The target was ribonuclease H from Cyanobacteriota.

Target sequence: MNETTNELVENMPREQRVGQLRNLIETLHIADEVANKGYLITSSELADLMDINASAVTSRGDHWVWRNWVVSRVRREGNQSAIRFC

Starting antibody Fv, numbered sequentially along each chain: VH: QVQLPESGPRLVKPSETLSLTCSVSGESINSSSYAWTWIRQHPGKGLEWIGNIDHTGNTNYSPSLKTRLTISIDTSKNQFYLRLNSATAADTAVYYCARALILEDDDRKIPIGIDVWGQGTTVTVSS VL: DIVMTQSPLSLPVTPGEPASISCRSSQSVMSEYGVNFLDWYLQKPGQSPQLLIYLGKIRASGVPDRFSGSGSGTYFTLKISRVEAEDVGVYYCMQSFQTPSTFGQGTKVEIK

Predicted starting complex, target first:
Amino acid sequence: MNETTNELVENMPREQRVGQLRNLIETLHIADEVANKGYLITSSELADLMDINASAVTSRGDHWVWRNWVVSRVRREGNQSAIRFC
Amino acid sequence: QVQLPESGPRLVKPSETLSLTCSVSGESINSSSYAWTWIRQHPGKGLEWIGNIDHTGNTNYSPSLKTRLTISIDTSKNQFYLRLNSATAADTAVYYCARALILEDDDRKIPIGIDVWGQGTTVTVSS
Amino acid sequence: DIVMTQSPLSLPVTPGEPASISCRSSQSVMSEYGVNFLDWYLQKPGQSPQLLIYLGKIRASGVPDRFSGSGSGTYFTLKISRVEAEDVGVYYCMQSFQTPSTFGQGTKVEIK
Repeated sequence: MNETTNELVENMPREQRVGQLRNLIETLHIADEVANKGYLITSSELADLMDINASAVTSRGDHWVWRNWVVSRVRREGNQSAIRFC
Repeated sequence: QVQLPESGPRLVKPSETLSLTCSVSGESINSSSYAWTWIRQHPGKGLEWIGNIDHTGNTNYSPSLKTRLTISIDTSKNQFYLRLNSATAADTAVYYCARALILEDDDRKIPIGIDVWGQGTTVTVSS
Repeated sequence: DIVMTQSPLSLPVTPGEPASISCRSSQSVMSEYGVNFLDWYLQKPGQSPQLLIYLGKIRASGVPDRFSGSGSGTYFTLKISRVEAEDVGVYYCMQSFQTPSTFGQGTKVEIK
């Protein structure tokens, strides 16, 4: 199964691999803009940005590392949290 | 309003144990959000970090004090404590308890930013 | 231990003018993922220290935006864009990258 695992990764169509890279780059650009501008976003918006369930965001502590940023819960607002990037 | 008053004997004889209590009000110390910290300031000098403890009882100590130092926590009383054995005149200082923010990095919990400080209590070690 | 060295040690200021304090560490306080474990504190006369900046650049809650932190690795700067009379006191940097956490020796800011 070693050859099959490597072939699945390498046999993904080039256009699909480039598309995934473009999506990643767009995600990083959004995060960088949020951080540089000091925007607050909701925990739901963060979950969408990270492509994960909102529960995975809300189960985290108040400050945690994601990629090259520190993600901070600034305050709770109803069922959501206000989130800051740094 | 979170407040962290320090209490304990203000005069300690040499060789005896310096013991302080920090009573946390306005929030529960039984929380993964914070580390509970002791800092001191010698007369006319700067700040010295002593150590911290989290809500599970995990501690970090200044190596220079580690052999004499115990920090403990009682979540049911919302208090944490400092014990420094074999006190000497060099331990004379203003002692602060404080709250530090926690940064999560994978499974690691790293104290950062000390955002709430007690008013400080002066402890004098003298014969 | 990581030694934190502040400059200047005494900083007379005129209200309304900018001020700058530097902090140099004997070794890097930056993590592999680029986070700087460097705080700035102010101790006003007769008061406990208060957090101004953490992680090198994040302003603590309630701290006016005239305070800003910058720098990376071994060299950090705290800037006050327009000094006010209430800003007098002793400023400390602190690293929390390596145990024990260590403070700089302090910079006394006072009105000329």

All structures were computed, and each edit's effect was inferred from how a model rated the interface, not from measurement.

## Design 1: VH 104 and VL 33

Changing VH glutamate 104 to valine and VL tyrosine 33 to methionine was predicted to be neutral. In CDR-H3, Val104 lost glutamate's hydrogen bond to the target's Gly61 backbone, but still lay against target Trp64 and kept the main-chain bonds to His63 and Val65, which need no particular side chain. In CDR-L1, Met33 touched target Arg67 instead of Val65. The starting Fv remained the parent sequence.

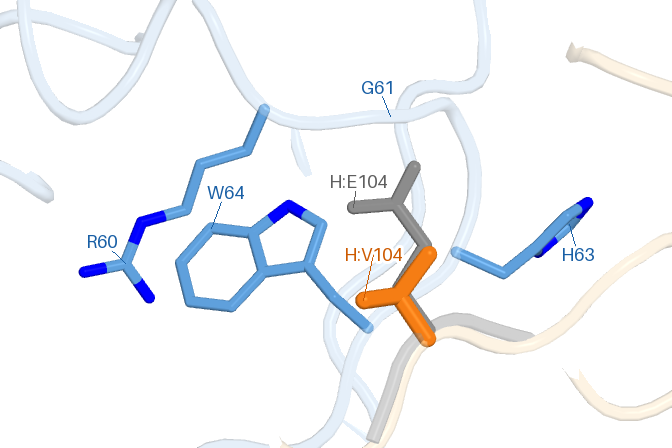
VH glutamate 104 to valine near target Arg60, Gly61, His63 and Trp64, with old side chains gray, new ones orange and target residues blue. Each close-up shows one of several predicted models, with close polar atoms joined by dashes; some don't hold up in repeat predictions, and the text doesn't count them.

## Design 2: VH 103 and VH 104

Editing VH leucine 103 to phenylalanine and VH glutamate 104 to isoleucine was predicted to weaken binding greatly. The model could no longer place the antibody reliably. Leu103 had nestled among target His63, Trp64, Val65 and Val70, where a rigid ring may fit less well, though neither edit was tested alone.

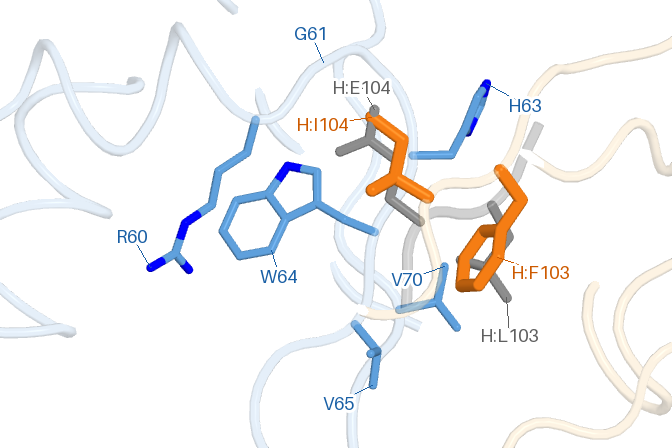
VH leucine 103 to phenylalanine and glutamate 104 to isoleucine, with target Arg60, Gly61, His63, Trp64, Val65 and Val70.

## Design 3: VH 101 and VH 104

With VH leucine 101 changed to threonine and VH glutamate 104 to phenylalanine, the design ranked far lower. No dependable complex emerged. The smaller, more polar threonine may have covered target His63 less well than leucine, while phenylalanine could not supply glutamate's hydrogen bond to target Gly61.

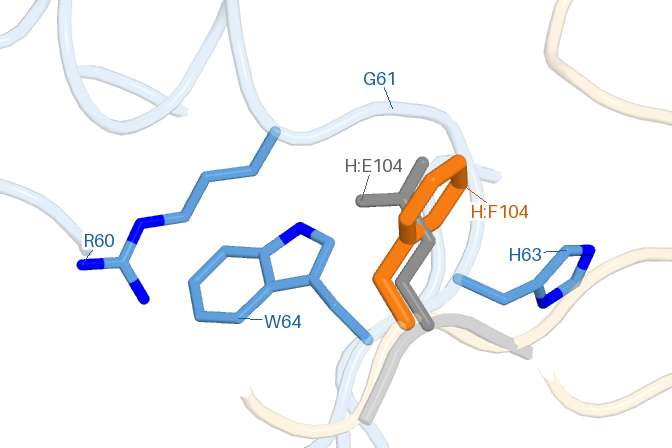
VH glutamate 104 to phenylalanine beside target Arg60, Gly61, His63 and Trp64.

## Design 4: VH 103 and VL 55

Changing VH leucine 103 to asparagine and VL leucine 55 to isoleucine made binding much less likely, by the model. The binding mode became uncertain. Both leucines had touched target Val70, the VL one from CDR-L2. Isoleucine preserved that hydrophobic character, so the likelier cause was asparagine's polar amide facing a largely nonpolar patch.

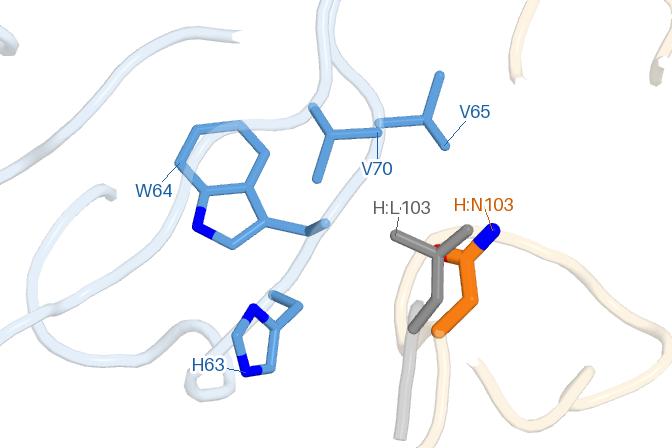
VH leucine 103 to asparagine, overlaid on the parent's pose, with target His63, Trp64, Val65 and Val70.

## Design 5: VH 104 and VL 35

After editing VH glutamate 104 to isoleucine and VL valine 35 to histidine, the modelled interaction was about as strong as before. Ile104 kept the main-chain pairing and the contact with target Trp64, but lost the bond to Gly61. In CDR-L1, Val35 had only grazed target Val70, whereas His35 reached Val65, Asn68, Trp69 and Val70 and hydrogen-bonded to the Asn68 backbone. Gains and losses may have cancelled, and the parent sequence stood.

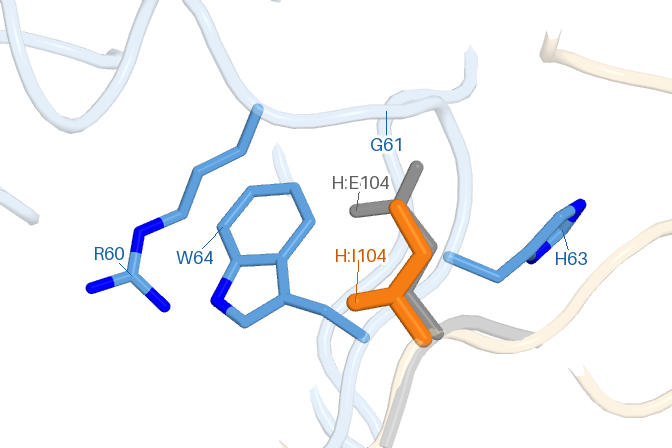
VH glutamate 104 to isoleucine near target Arg60, Gly61, His63 and Trp64.

## Design 6: VL 33 and VL 55

Changing VL tyrosine 33 to serine and VL leucine 55 to tryptophan was predicted to be strongly deleterious. The model found no convincing placement. Serine removed the ring that had rested on target Val65, and tryptophan may have been too bulky for leucine's place against target Val70.

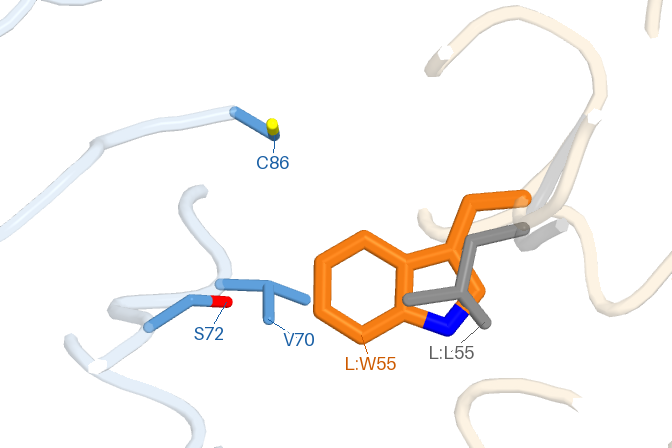
VL leucine 55 to tryptophan, superimposed on the parent's pose, with target Val70, Ser72 and Cys86.

## Design 7: VL 33 and VL 35

Editing VL tyrosine 33 to arginine and VL valine 35 to isoleucine was predicted to strengthen binding. Arg33 maintained tyrosine's contact with target Val65. Ile35, one carbon larger than valine, now pressed against target Val65 and Val70, plausibly improving hydrophobic coverage. The pair was carried forward into a new parent sequence.

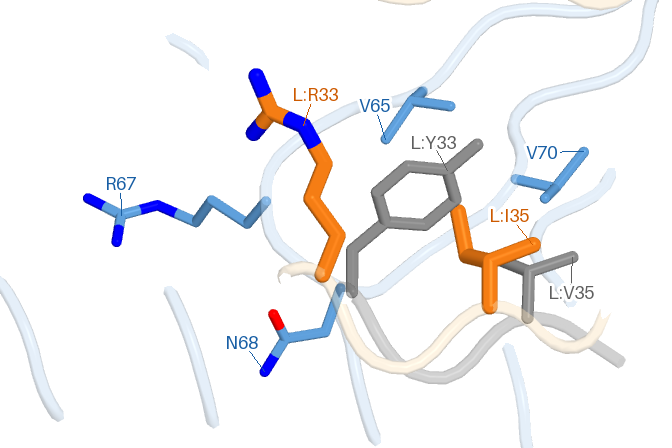
VL tyrosine 33 to arginine and valine 35 to isoleucine, with target Val65, Arg67, Asn68 and Val70.

## Design 8: VH 33 and VL 33

With VH serine 33 changed to asparagine and VL arginine 33 to serine, the modelled interaction got stronger. In CDR-H1, serine had hydrogen-bonded to target Asp62; asparagine bonded to that residue's backbone and also rested against it. VL Ser33 gave up target Val65 but bonded through its own backbone to target Asn68. Either change could have helped, and both entered the parent sequence.

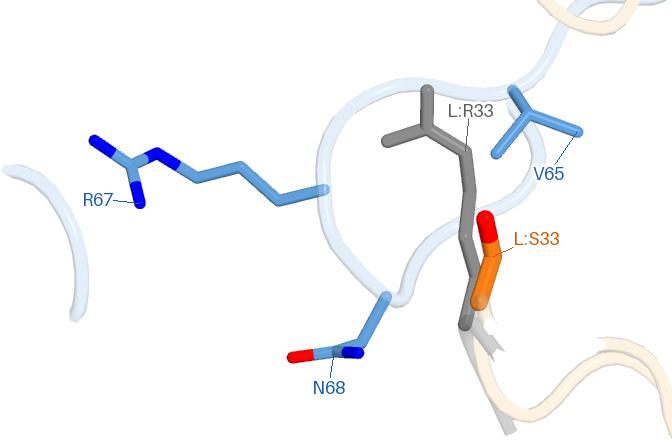
VL arginine 33 to serine beside target Val65, Arg67 and Asn68.

## Design 9: VH 102 and VH 103

The design with VH isoleucine 102 changed to arginine and VH leucine 103 to isoleucine ranked lower. Position 102 only brushed target His63 either way, and Ile103 kept all of leucine's partners. VH Glu104 even gained a salt bridge to target Arg60, and VH Asn33 a hydrogen bond to target Asp62. The contacts did not explain the drop.

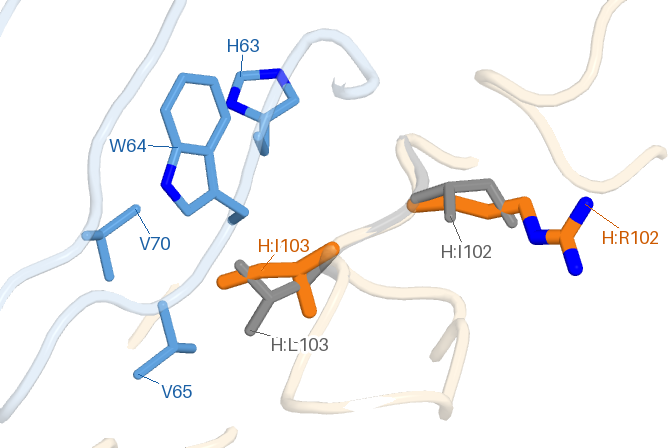
VH isoleucine 102 to arginine and leucine 103 to isoleucine, with target His63, Trp64, Val65 and Val70.

## Design 10: VH 105 and VL 55

Changing VH aspartate 105 to tryptophan and VL leucine 55 to glycine was predicted to be deleterious. Trp105 met target Val65, as aspartate had, but Gly55 had no side chain to cover target Val70. That loss may have outweighed new contacts from VH Asn33 to target Asp62 and from VL Ile35 to target Trp69.

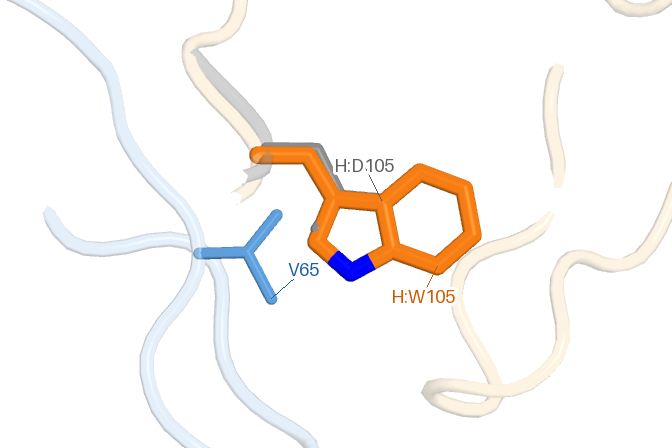
VH aspartate 105 to tryptophan next to target Val65.

## Design 11: VL 33 and VL 54

Editing VL serine 33 to lysine and VL tyrosine 54 to tryptophan made the antibody more likely to bind, by the model. Lys33 traded the backbone bond to target Asn68 for contact with Val65, probably through its long hydrocarbon stem. At framework position 54, tyrosine had scarcely reached target His63, while the larger tryptophan settled against it. This design became the parent sequence.

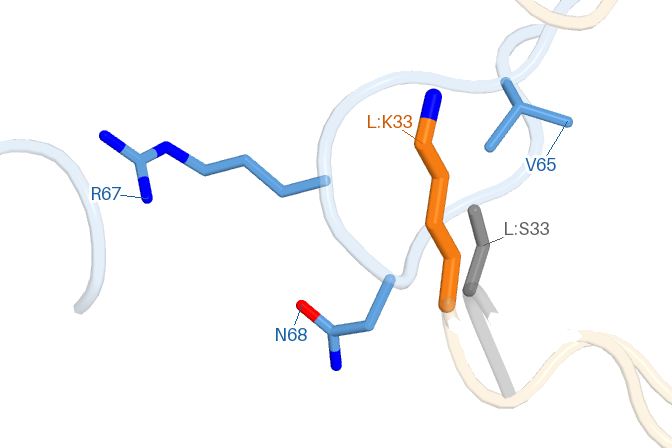
VL serine 33 to lysine near target Val65, Arg67 and Asn68.

## Design 12: VH 105 and VL 35

With VH aspartate 105 changed to serine and VL isoleucine 35 to glutamate, the modelled interaction got much weaker. The complex was no longer predicted with confidence. Asp105 had touched target Val65, and Ile35 both Val65 and Val70. Burying a carboxylate against those valines would be costly, although serine may also have contributed.

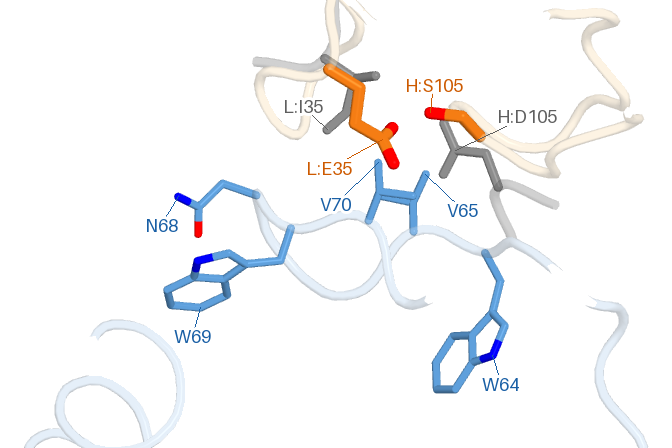
VL isoleucine 35 to glutamate and VH aspartate 105 to serine, laid onto the parent's pose, with target Trp64, Val65, Asn68, Trp69 and Val70.

## Design 13: VH 105 and VL 35

Changing VH aspartate 105 to tyrosine and VL isoleucine 35 to valine left the ranking essentially unchanged. Both new residues touched target Val65. However, VL Val35 and VH Leu103 lost target Val70, and VL Lys33 lost Val65. The tyrosine ring or a new salt bridge from VH Glu104 to target Arg60 may have compensated. Neither edit was kept.

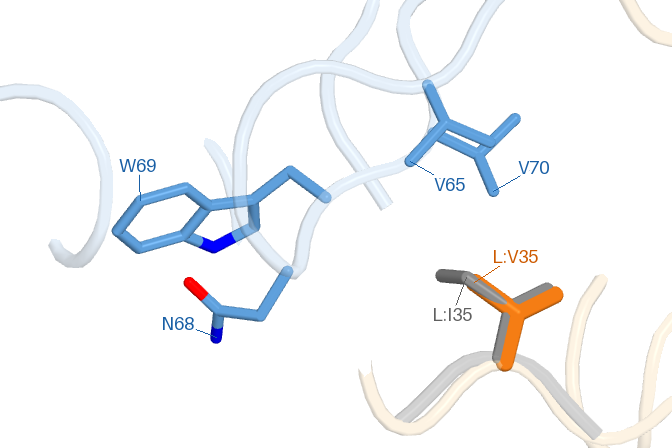
VL isoleucine 35 to valine with target Val65, Asn68, Trp69 and Val70.

## Design 14: VH 106 and VL 54

Editing VH aspartate 106 to tyrosine and VL tryptophan 54 back to tyrosine was predicted to weaken binding. Asp106 had only skimmed target Arg60, and Tyr106 found no consistent partner. Tyr54 largely withdrew from target His63, while VL Lys33 left target Val65. Reduced cover of His63 was a plausible cause.

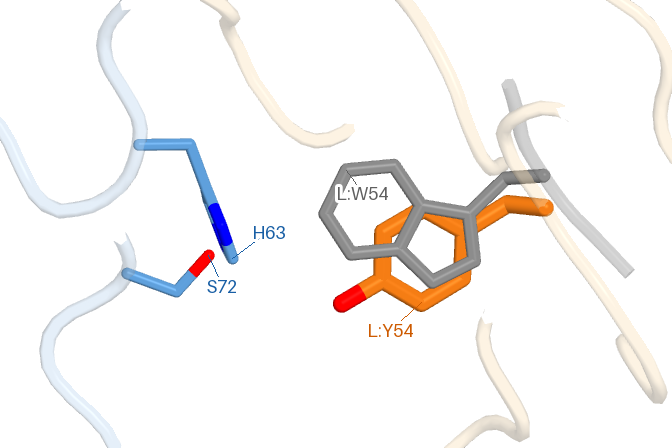
VL tryptophan 54 to tyrosine beside target His63 and Ser72.

## Design 15: VH 104 and VL 54

Pairing VH glutamate 104 to tyrosine with VL tryptophan 54 to tyrosine gave a design that ranked lower. Tyr104 retained the main-chain pairing and the contact with target Trp64, but leaned on Gly61 instead of hydrogen-bonding to it. Tyr54 again hardly reached target His63. VL Lys33 swapped target Val65 for a backbone bond to Asn68, and VL Ile58 lost the parent's contact with target Val70. Two declines sharing one reversion suggested that Trp54 mattered, without isolating it.

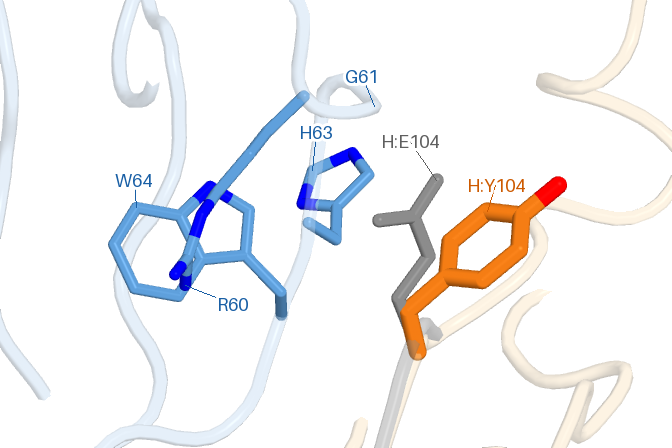
VH glutamate 104 to tyrosine near target Arg60, Gly61, His63 and Trp64.

## Design 16: VH 103 and VL 55

Changing VH leucine 103 to glycine and VL leucine 55 to arginine was predicted to be highly deleterious. The model could not settle on a binding mode. Glycine removed the side chain spanning target His63, Trp64, Val65 and Val70, and arginine put a charge where leucine had met Val70. Either could have disrupted the hydrophobic packing.

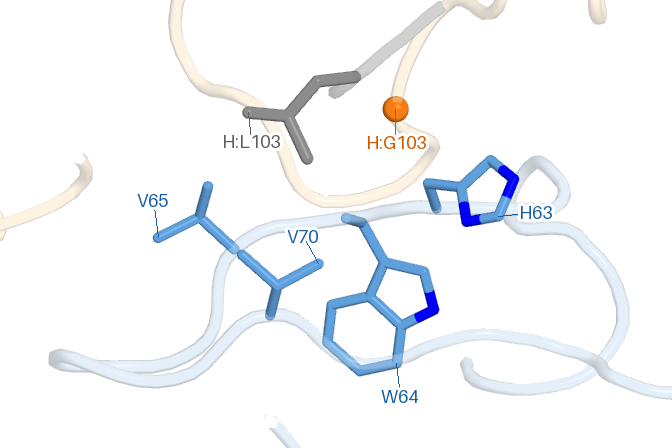
VH leucine 103 to glycine, overlaid on the parent's pose, with target His63, Trp64, Val65 and Val70.

## Design 17: VL 55 and VL 58

Editing VL leucine 55 to isoleucine and VL isoleucine 58 to proline had little predicted effect. Ile55 still covered target Val70. Pro58, also in CDR-L2, kept target Cys86 but lost Val70, while VL Ile35 gained target Trp69. The parent sequence was retained. This tolerance of Ile55 pointed further to VH Asn103 as the problem in design 4.

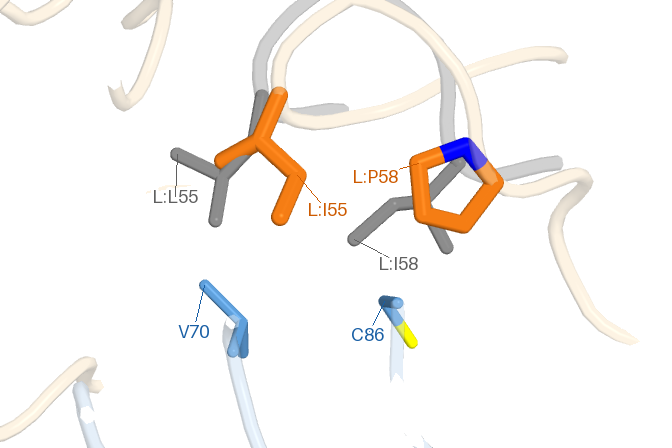
VL leucine 55 to isoleucine and isoleucine 58 to proline, with target Val70 and Cys86.

## Design 18: VH 33 and VH 103

With VH asparagine 33 changed to glutamine and VH leucine 103 to phenylalanine, binding was less likely, by the model. Gln33 still touched and hydrogen-bonded to target Asp62, though no longer to its backbone. Phe103 kept leucine's partners, but VH Leu101 lost target His63, perhaps because the ring shifted the loop.

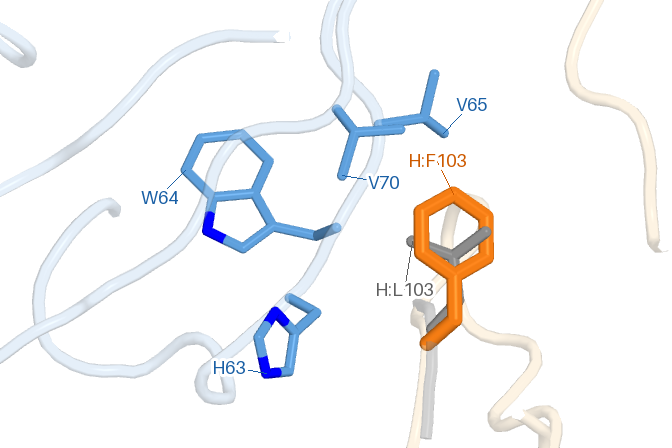
VH leucine 103 to phenylalanine among target His63, Trp64, Val65 and Val70.

## The resulting antibody and what the target favors

Design 11 was best overall, ranking far above the start with a confidently predicted interface. It carried VH Asn33 and VL Lys33, Ile35 and Trp54.

Final sequence: VH: QVQLPESGPRLVKPSETLSLTCSVSGESINSSNYAWTWIRQHPGKGLEWIGNIDHTGNTNYSPSLKTRLTISIDTSKNQFYLRLNSATAADTAVYYCARALILEDDDRKIPIGIDVWGQGTTVTVSS VL: DIVMTQSPLSLPVTPGEPASISCRSSQSVMSEKGINFLDWYLQKPGQSPQLLIWLGKIRASGVPDRFSGSGSGTYFTLKISRVEAEDVGVYYCMQSFQTPSTFGQGTKVEIK

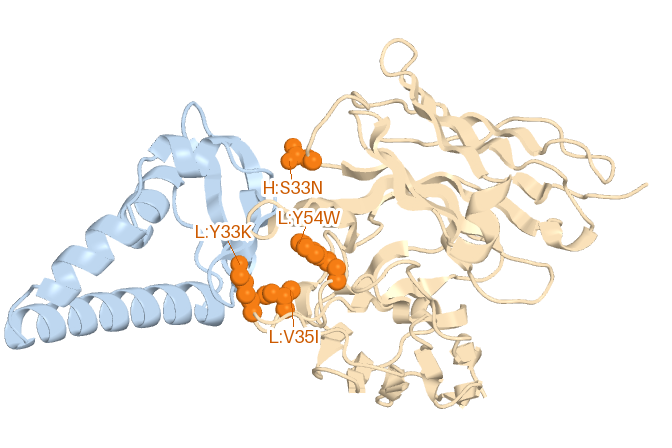
The final complex, with the target pale blue, the antibody pale orange and side chains differing from the start as orange spheres.

The predictions favored hydrophobic cover of the target's strand residues His63, Trp64, Val65 and Val70. VH Leu103 spanned this patch, and every design replacing it ranked lower, though always with a second edit. Around it, the model preferred VH Leu101 and VL Trp54 against His63, VL Ile35 across the valines, and leucine or isoleucine at VL 55 against Val70. VL 58 accepted isoleucine or proline beside target Cys86.

VH 104 supplied main-chain pairing with target His63 and Val65, and glutamate, valine and isoleucine all appeared workable. VH Asn33 offered a short polar partner for target Asp62. VL 33 accepted varied side chains, and VH 105 aspartate or tyrosine.

The predictions argued against glutamate at VL 35, against glycine, tryptophan or arginine at VL 55, and against shrinking, enlarging or adding polarity to VH Leu103. Designs with aromatic rings at VH 104 also ranked lower. Because edits came in pairs, these preferences remained inferences.